# Side-chain choices in a minibinder against a Chryseobacterium tetratricopeptide repeat protein

The target is a tetratricopeptide repeat protein from Chryseobacterium, or possibly one domain of it: MKLKNGFGLSKNLKFLRQQMLKNDFKDANKIFNKISKDDKNFSLTEDEVNSWGYQLIEQGKKNEAMEIFKLNTLLFPKSSNVYDSYGEILETLGNRKEAIINYRKSLELNPDNTNAANYLKDKK

The starting design is a minibinder of 79 residues: PTELERALATLARNIGKQLRASAAGKTREEKEAFFELFVPMIRFLFKKVLRELGANGTPGEEAEKLRQVLEAVRESVLA

The site is largely helical and rich in acidic side chains. Target residues Tyr54 and Ile57 offer a nonpolar surface among the polar Ser51 and Gln55 and the negatively charged Asp47, Glu58 and Glu88. The binder meets this site with its second helix, from Leu37 to Lys48. All structures and outcomes here are computed rather than measured, and they may be mistaken. Each round makes one mutation in the best design so far, which at first is the starting design.

1. Leu37Gln replaces a leucine in binder helix 2 that rests against target Asp47 and Ser51 and makes a backbone hydrogen bond to Ser51. With Leu37Gln, predicted binding weakens sharply, and leucine stays. The variant has no reliable placement on the target. A flexible amide probably cannot supply the nonpolar packing of leucine.

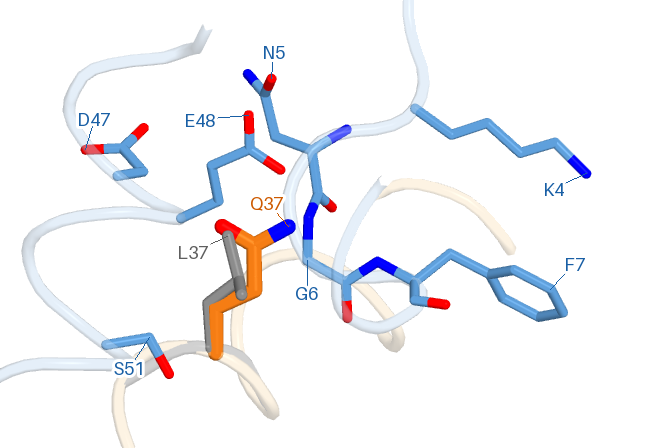
Leu37Gln laid onto the earlier pose, with the old side chain gray, the new one orange, and target residues including Asp47, Glu48 and Ser51 blue. In every panel, a dashed line is a polar contact in that particular model; a bond that most other predictions lack is treated as absent in the text.

2. Met41Thr changes the helix 2 methionine that lies against target Tyr54. Due to this mutation, the modelled interaction is severely undermined, and methionine is retained. No well-defined complex emerges. Threonine may be too short to reach the aromatic ring, and its β-branched side chain is less suited to a helix.

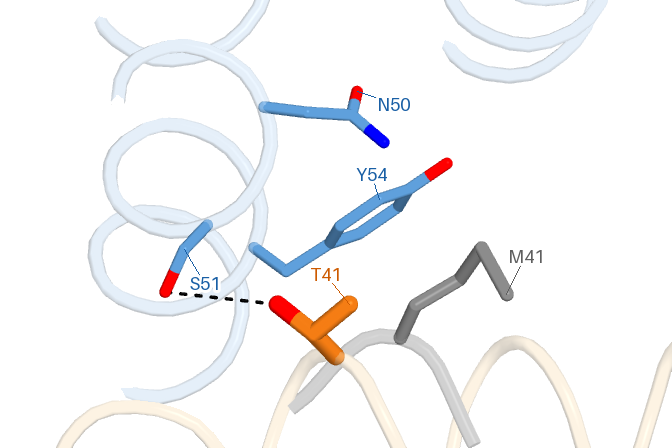
Met41Thr beside target Asn50, Ser51 and Tyr54.

3. Lys26Leu alters a binder loop residue that has no lasting contact with the target. Predicted binding strength for this variant seems far lower than for the best design so far, so it is set aside. Its position on the target is uncertain, and the contacts do not explain the loss.

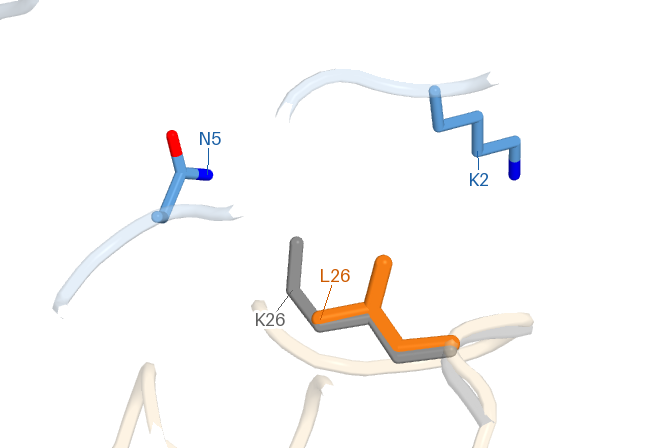
Lys26Leu superimposed on the earlier pose, near target Lys2 and Asn5.

4. Pro40Asp replaces a helix 2 proline that sits against target Tyr54 and Gln55. The mutation is expected to weaken the complex greatly and is not kept. The binder no longer takes up a clear position. A plausible cause is repulsion between the new carboxylate and nearby target Glu58.

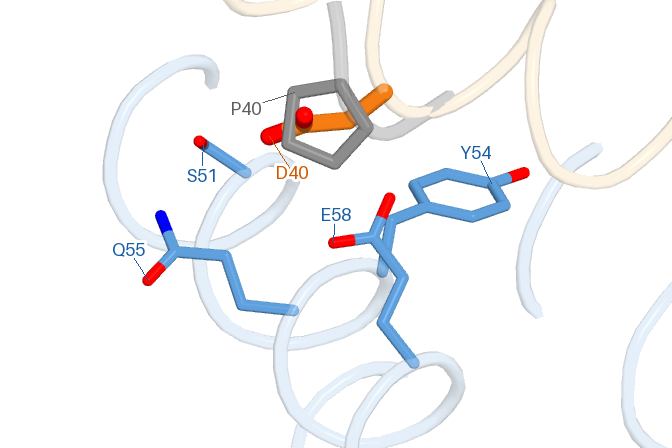
Pro40Asp overlaid on the earlier pose, with target Ser51, Tyr54, Gln55 and Glu58.

5. Gln18Asn shortens a helix 1 side chain that only grazes target Asn81. The result is predicted to be a much poorer binder than the best design so far, and glutamine remains. No dependable binding geometry is found. The shorter amide may fall out of reach of Asn81, although so light a contact hardly explains so large a loss.

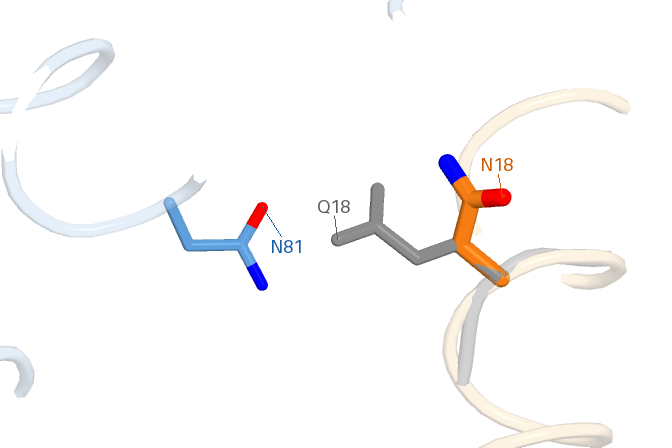
Gln18Asn placed on the earlier pose, next to target Asn81.

6. Leu37Thr returns to the binder leucine that contacts target Asp47 and Ser51. Once this mutation is made, binding is expected to fall far below that of the best design so far, and the variant is dropped. Its placement is again unresolved. Together with Leu37Gln, this suggests that a polar side chain cannot replace the packing of leucine here.

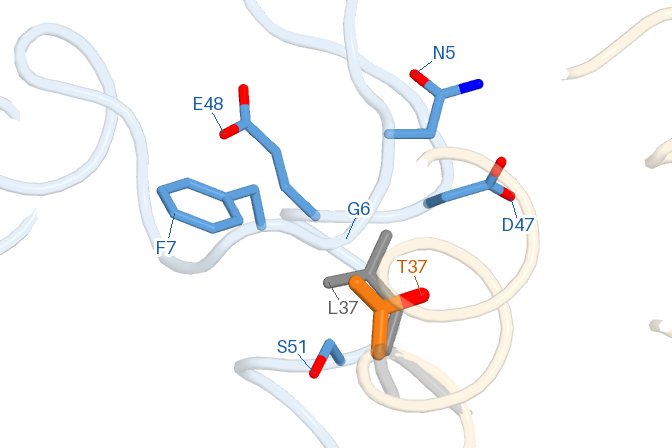
Leu37Thr laid onto the earlier pose, near target Asp47, Glu48 and Ser51.

7. Lys26Gln puts a neutral amide in place of the binder's loop lysine, which has no regular partner on the target. With Lys26Gln, computed binding weakens greatly, so lysine stays. No trustworthy pose results. Both replacements at this position remove a positive charge, which may matter against an acidic site, but no direct contact supports that inference.

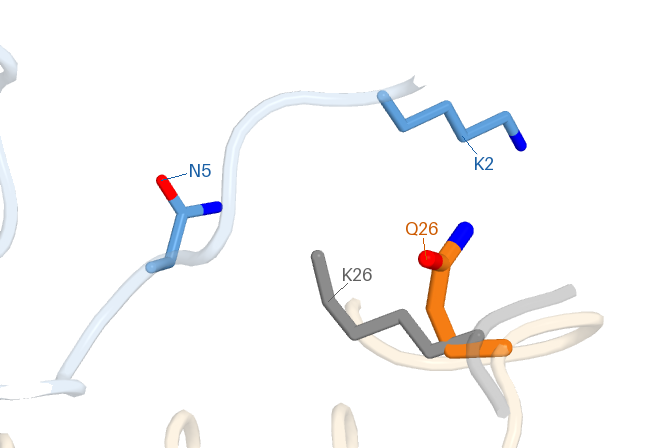
Lys26Gln overlaid on the earlier pose, with target Lys2 and Asn5.

8. Pro40Tyr introduces an aromatic ring where the binder's proline meets target Tyr54 and Gln55. Due to Pro40Tyr, the predicted interaction is badly undermined, and proline is retained. The bound arrangement becomes uncertain. Tyrosine is probably too bulky for a position this close to the target helix.

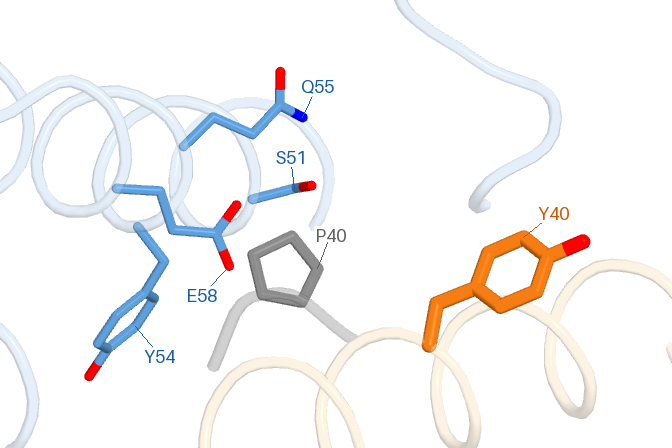
Pro40Tyr superimposed on the earlier pose, among target Ser51, Tyr54, Gln55 and Glu58.

9. Lys48His replaces a helix 2 lysine that lies against target Glu88 and forms a salt bridge with it. Modelled binding strength seems much lower than for the best design so far, and the mutation is discarded. The variant finds no convincing position. Histidine is shorter and mostly uncharged at neutral pH, so it probably leaves Glu88 without a positive partner.

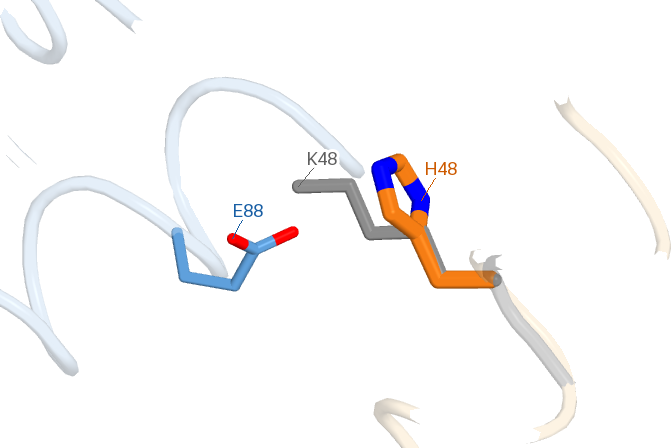
Lys48His placed on the earlier pose, beside target Glu88.

10. Phe44His changes the helix 2 ring that presses on target Tyr54, Ile57 and Glu88. This mutation is expected to weaken the complex, so phenylalanine stays. Histidine still touches Tyr54 and hydrogen bonds to Glu88, but it loses Ile57 and the binder shifts. Binder Leu37 trades its packing on target Asp47 and Ser51 for Leu9, and binder Lys48 stops packing against Glu88. Binder Glu29 and Phe38 reach target Phe7 and Glu48, respectively. These gains apparently do not repay the loss of a hydrophobic ring spanning Tyr54 and Ile57.

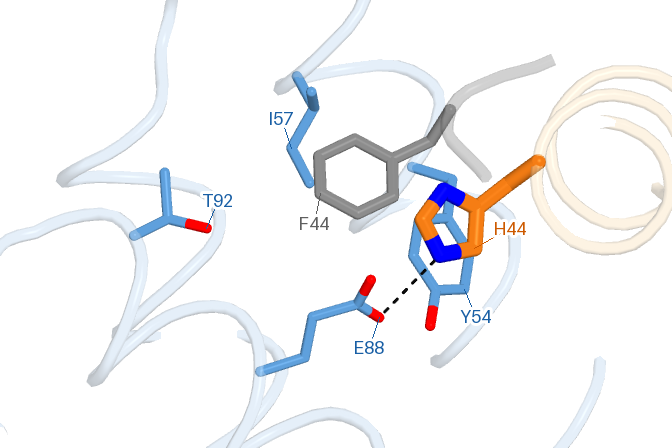
Phe44His with target Tyr54, Ile57, Glu88 and Thr92.

11. Glu30Pro alters a residue early in binder helix 2 that makes no persistent target contact. The prediction is a far poorer binder than the best design so far, and glutamate remains. No clear pose is obtained, and the contacts offer no explanation. Proline may distort the local backbone and so change how the helix is presented.

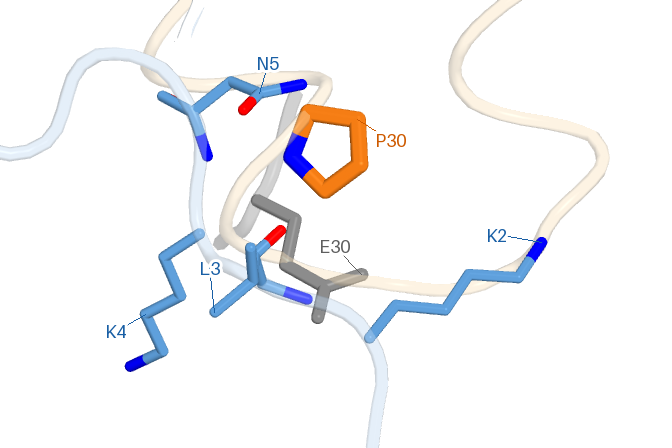
Glu30Pro laid onto the earlier pose, near target Lys2, Leu3, Lys4 and Asn5.

12. Phe44Asn removes the binder ring that contacts target Tyr54, Ile57 and Glu88. Once asparagine is in place, binding is expected to decrease steeply relative to the best design so far, which is still the starting design. The variant cannot be placed with confidence. Both polar replacements fare worse, and the one without a ring more so, suggesting that size and hydrophobicity both count.

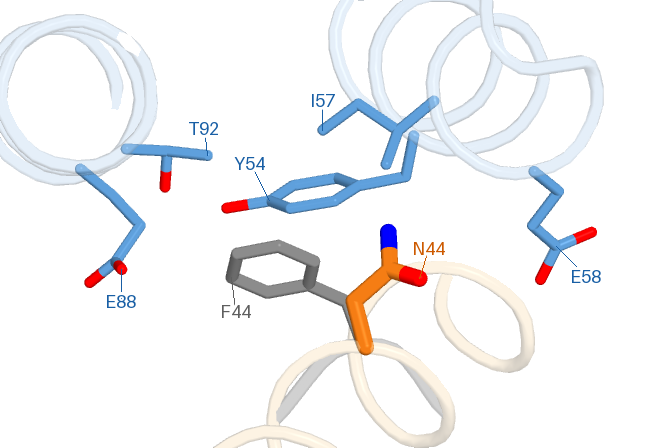
Phe44Asn overlaid on the earlier pose, with target Tyr54, Ile57, Glu58, Glu88 and Thr92.

13. Phe38Gln replaces a helix 2 ring that rests on target Asp47. With Phe38Gln, predicted binding improves greatly, and this variant becomes the best design so far. Glutamine only brushes Asp47, but the binder shifts so that its Phe34 lies against Asp47 and its Leu37 also reaches target Glu48. The benefit is probably indirect: exchanging a bulky hydrophobic ring beside a carboxylate for a flexible polar group may let the neighbouring residues settle better.

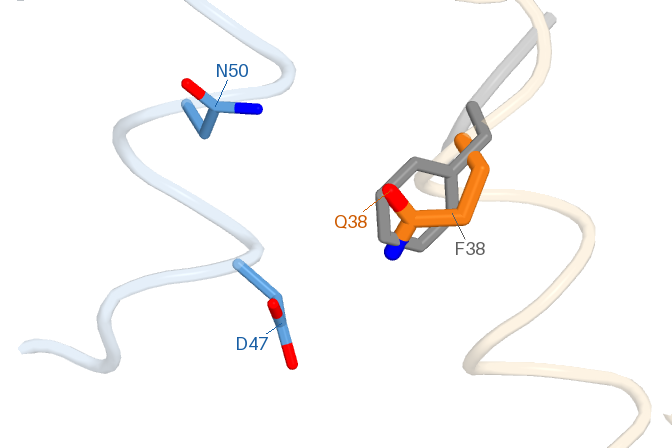
Phe38Gln beside target Asp47 and Asn50.

14. Ser22Arg, made on the Phe38Gln design, lengthens a helix 1 residue that lightly touches target Asn81. Due to Ser22Arg, the modelled interaction is reinforced, and the mutation is carried forward. Arginine forms salt bridges with target Glu46 and Asp47 and lies along Asn81. The pose shifts, and a hydrogen bond from binder Gln18 to Asn81 is lost. Pairing a long, positive side chain with the acidic patch appears to outweigh that loss.

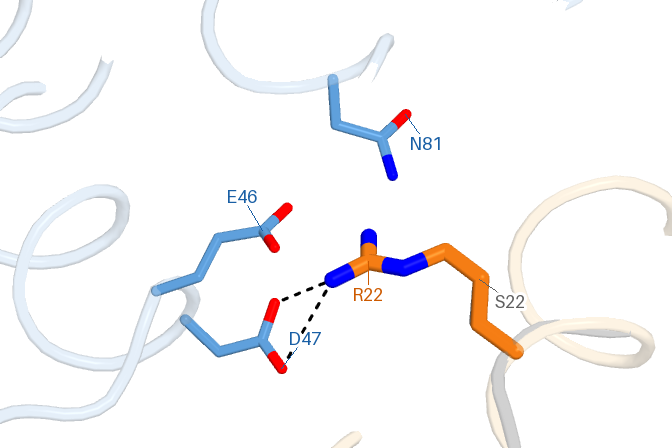
Ser22Arg with target Glu46, Asp47 and Asn81.

15. Leu45Pro changes a helix 2 leucine in marginal contact with target Glu88. Predicted binding strength seems lower than for the best design so far, and the mutation is not kept. Proline makes no sustained target contact. Binder Arg22 gains a hydrogen bond to target Asn81, while binder Lys48 loses its salt bridge to Glu88. Lacking a backbone amide hydrogen, proline probably disturbs the helix while offering Glu88 nothing in return.

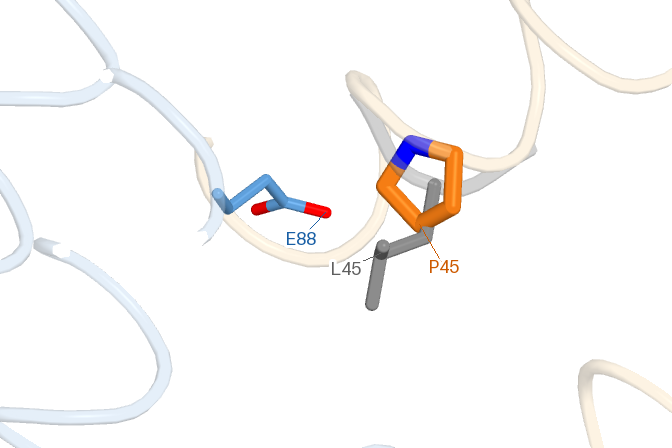
Leu45Pro near target Glu88.

16. Leu37Phe enlarges the binder leucine that now contacts target Asp47, Glu48 and Ser51. The mutation is expected to weaken the complex, so leucine stays. Phenylalanine touches the same residues and keeps the backbone hydrogen bond to Ser51, so the contacts do not account for the decline. Since glutamine and threonine also fare worse, the position seems to favor the shape of leucine as well as its nonpolar character.

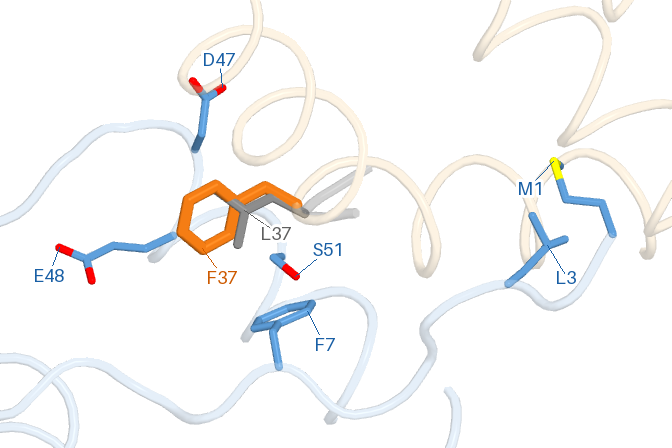
Leu37Phe among target Leu3, Phe7, Asp47, Glu48 and Ser51.

17. Leu45Arg revisits the binder leucine that just reaches target Glu88. The variant is predicted to be a better binder than the best design so far and takes its place. Arginine forms salt bridges with target Asp84 and Glu88 and rests against Glu88 and Asn115. Binder Asn14 gains contact with target Thr114, and binder Phe44 with target Thr92. Binder Lys48 loses its salt bridge to Glu88, as with Leu45Pro, but here the arginine appears to take over that role and extend it to Asp84.

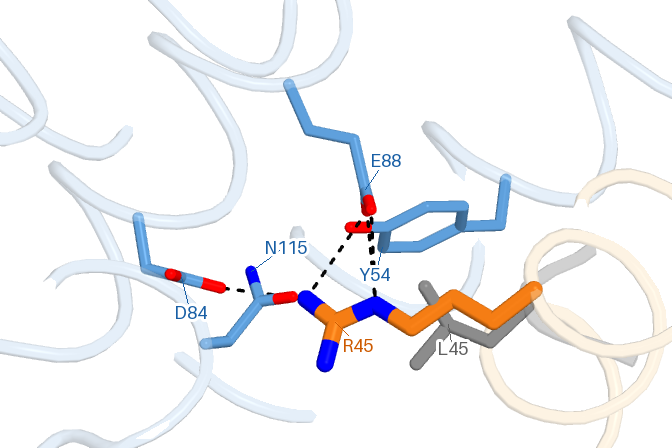
Leu45Arg with target Tyr54, Asp84, Glu88 and Asn115.

18. Pro40Ser puts a small hydroxyl side chain where the binder's proline still meets target Tyr54 and Gln55. Once serine is in place, binding is expected to stay about level with the best design so far, which keeps its proline. Serine touches Tyr54 and hydrogen bonds to target Glu58, and binder Arg43 gains packing against Glu58. These contacts may offset the loss of Gln55.

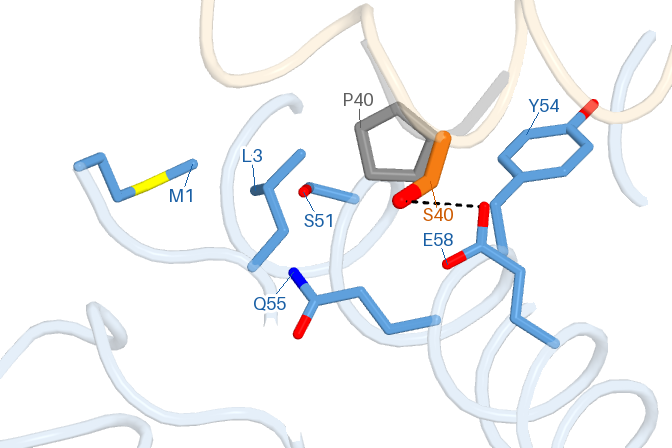
Pro40Ser beside target Ser51, Tyr54, Gln55 and Glu58.

19. Pro40Asn replaces the same proline, against target Tyr54 and Gln55, with a short amide. With Pro40Asn, predicted binding holds roughly steady, and proline again stays. Asparagine touches Tyr54 and hydrogen bonds to the side chain and backbone of target Ser51. In what seems an even trade, binder Leu37 loses its backbone hydrogen bond to Ser51 and binder Arg45 its contact with target Asn115. Compact, neutral residues appear acceptable here, although aspartate and tyrosine were tried on the starting design, so the comparison is imperfect.

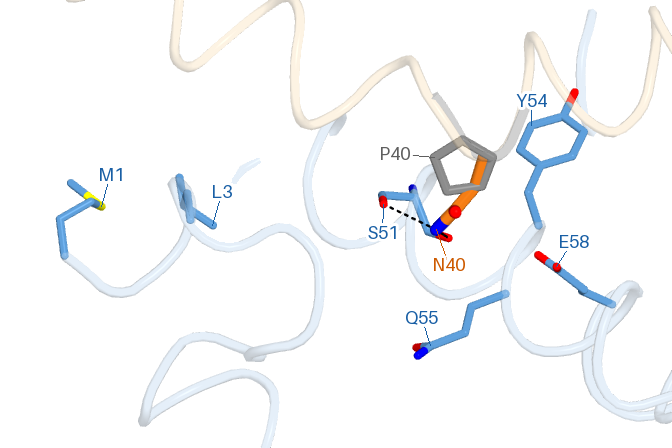
Pro40Asn with target Ser51, Tyr54, Gln55 and Glu58.

The best design overall carries Phe38Gln, Ser22Arg and Leu45Arg. Its interface is modelled with confidence, and it is predicted to bind far better than the starting design.

Its sequence is: PTELERALATLARNIGKQLRARAAGKTREEKEAFFELQVPMIRFRFKKVLRELGANGTPGEEAEKLRQVLEAVRESVLA

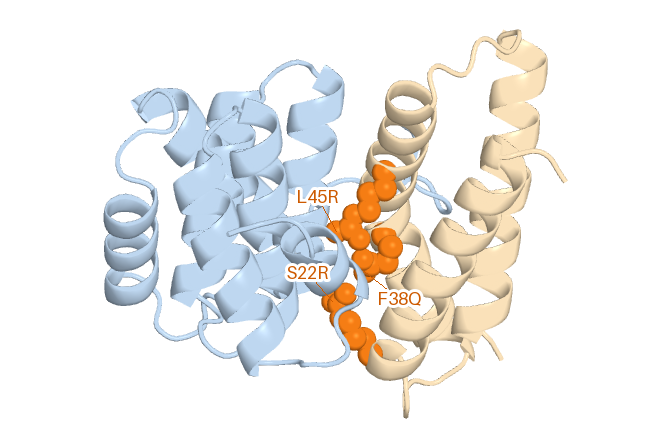
The whole final complex, with the target pale blue, the binder pale orange, and the side chains that differ from the start as orange spheres.

Against this target, the predictions favor a binder with a nonpolar centre flanked by long, positive side chains. On binder helix 2, the centre consists of leucine at 37 against target Asp47, Glu48 and Ser51, methionine at 41 against Tyr54, and phenylalanine at 44 across Tyr54 and Ile57. Binder position 40 suits a compact, neutral residue such as proline, serine or asparagine, and position 38 does much better with glutamine than with phenylalanine. Around this centre, binder Arg22 pairs with target Glu46 and Asp47, binder Arg43 with Glu58, and binder Arg45 with Asp84 and Glu88.

The predictions disfavor polar replacements at binder positions 37, 41 and 44, an aromatic ring at 37, an acidic or bulky residue at 40, and proline at 30 or 45. They also suggest that target Glu88 should not be left without a positive partner. Finally, they favor keeping binder Gln18 and Lys26, even though the contacts of these residues do little to explain their importance.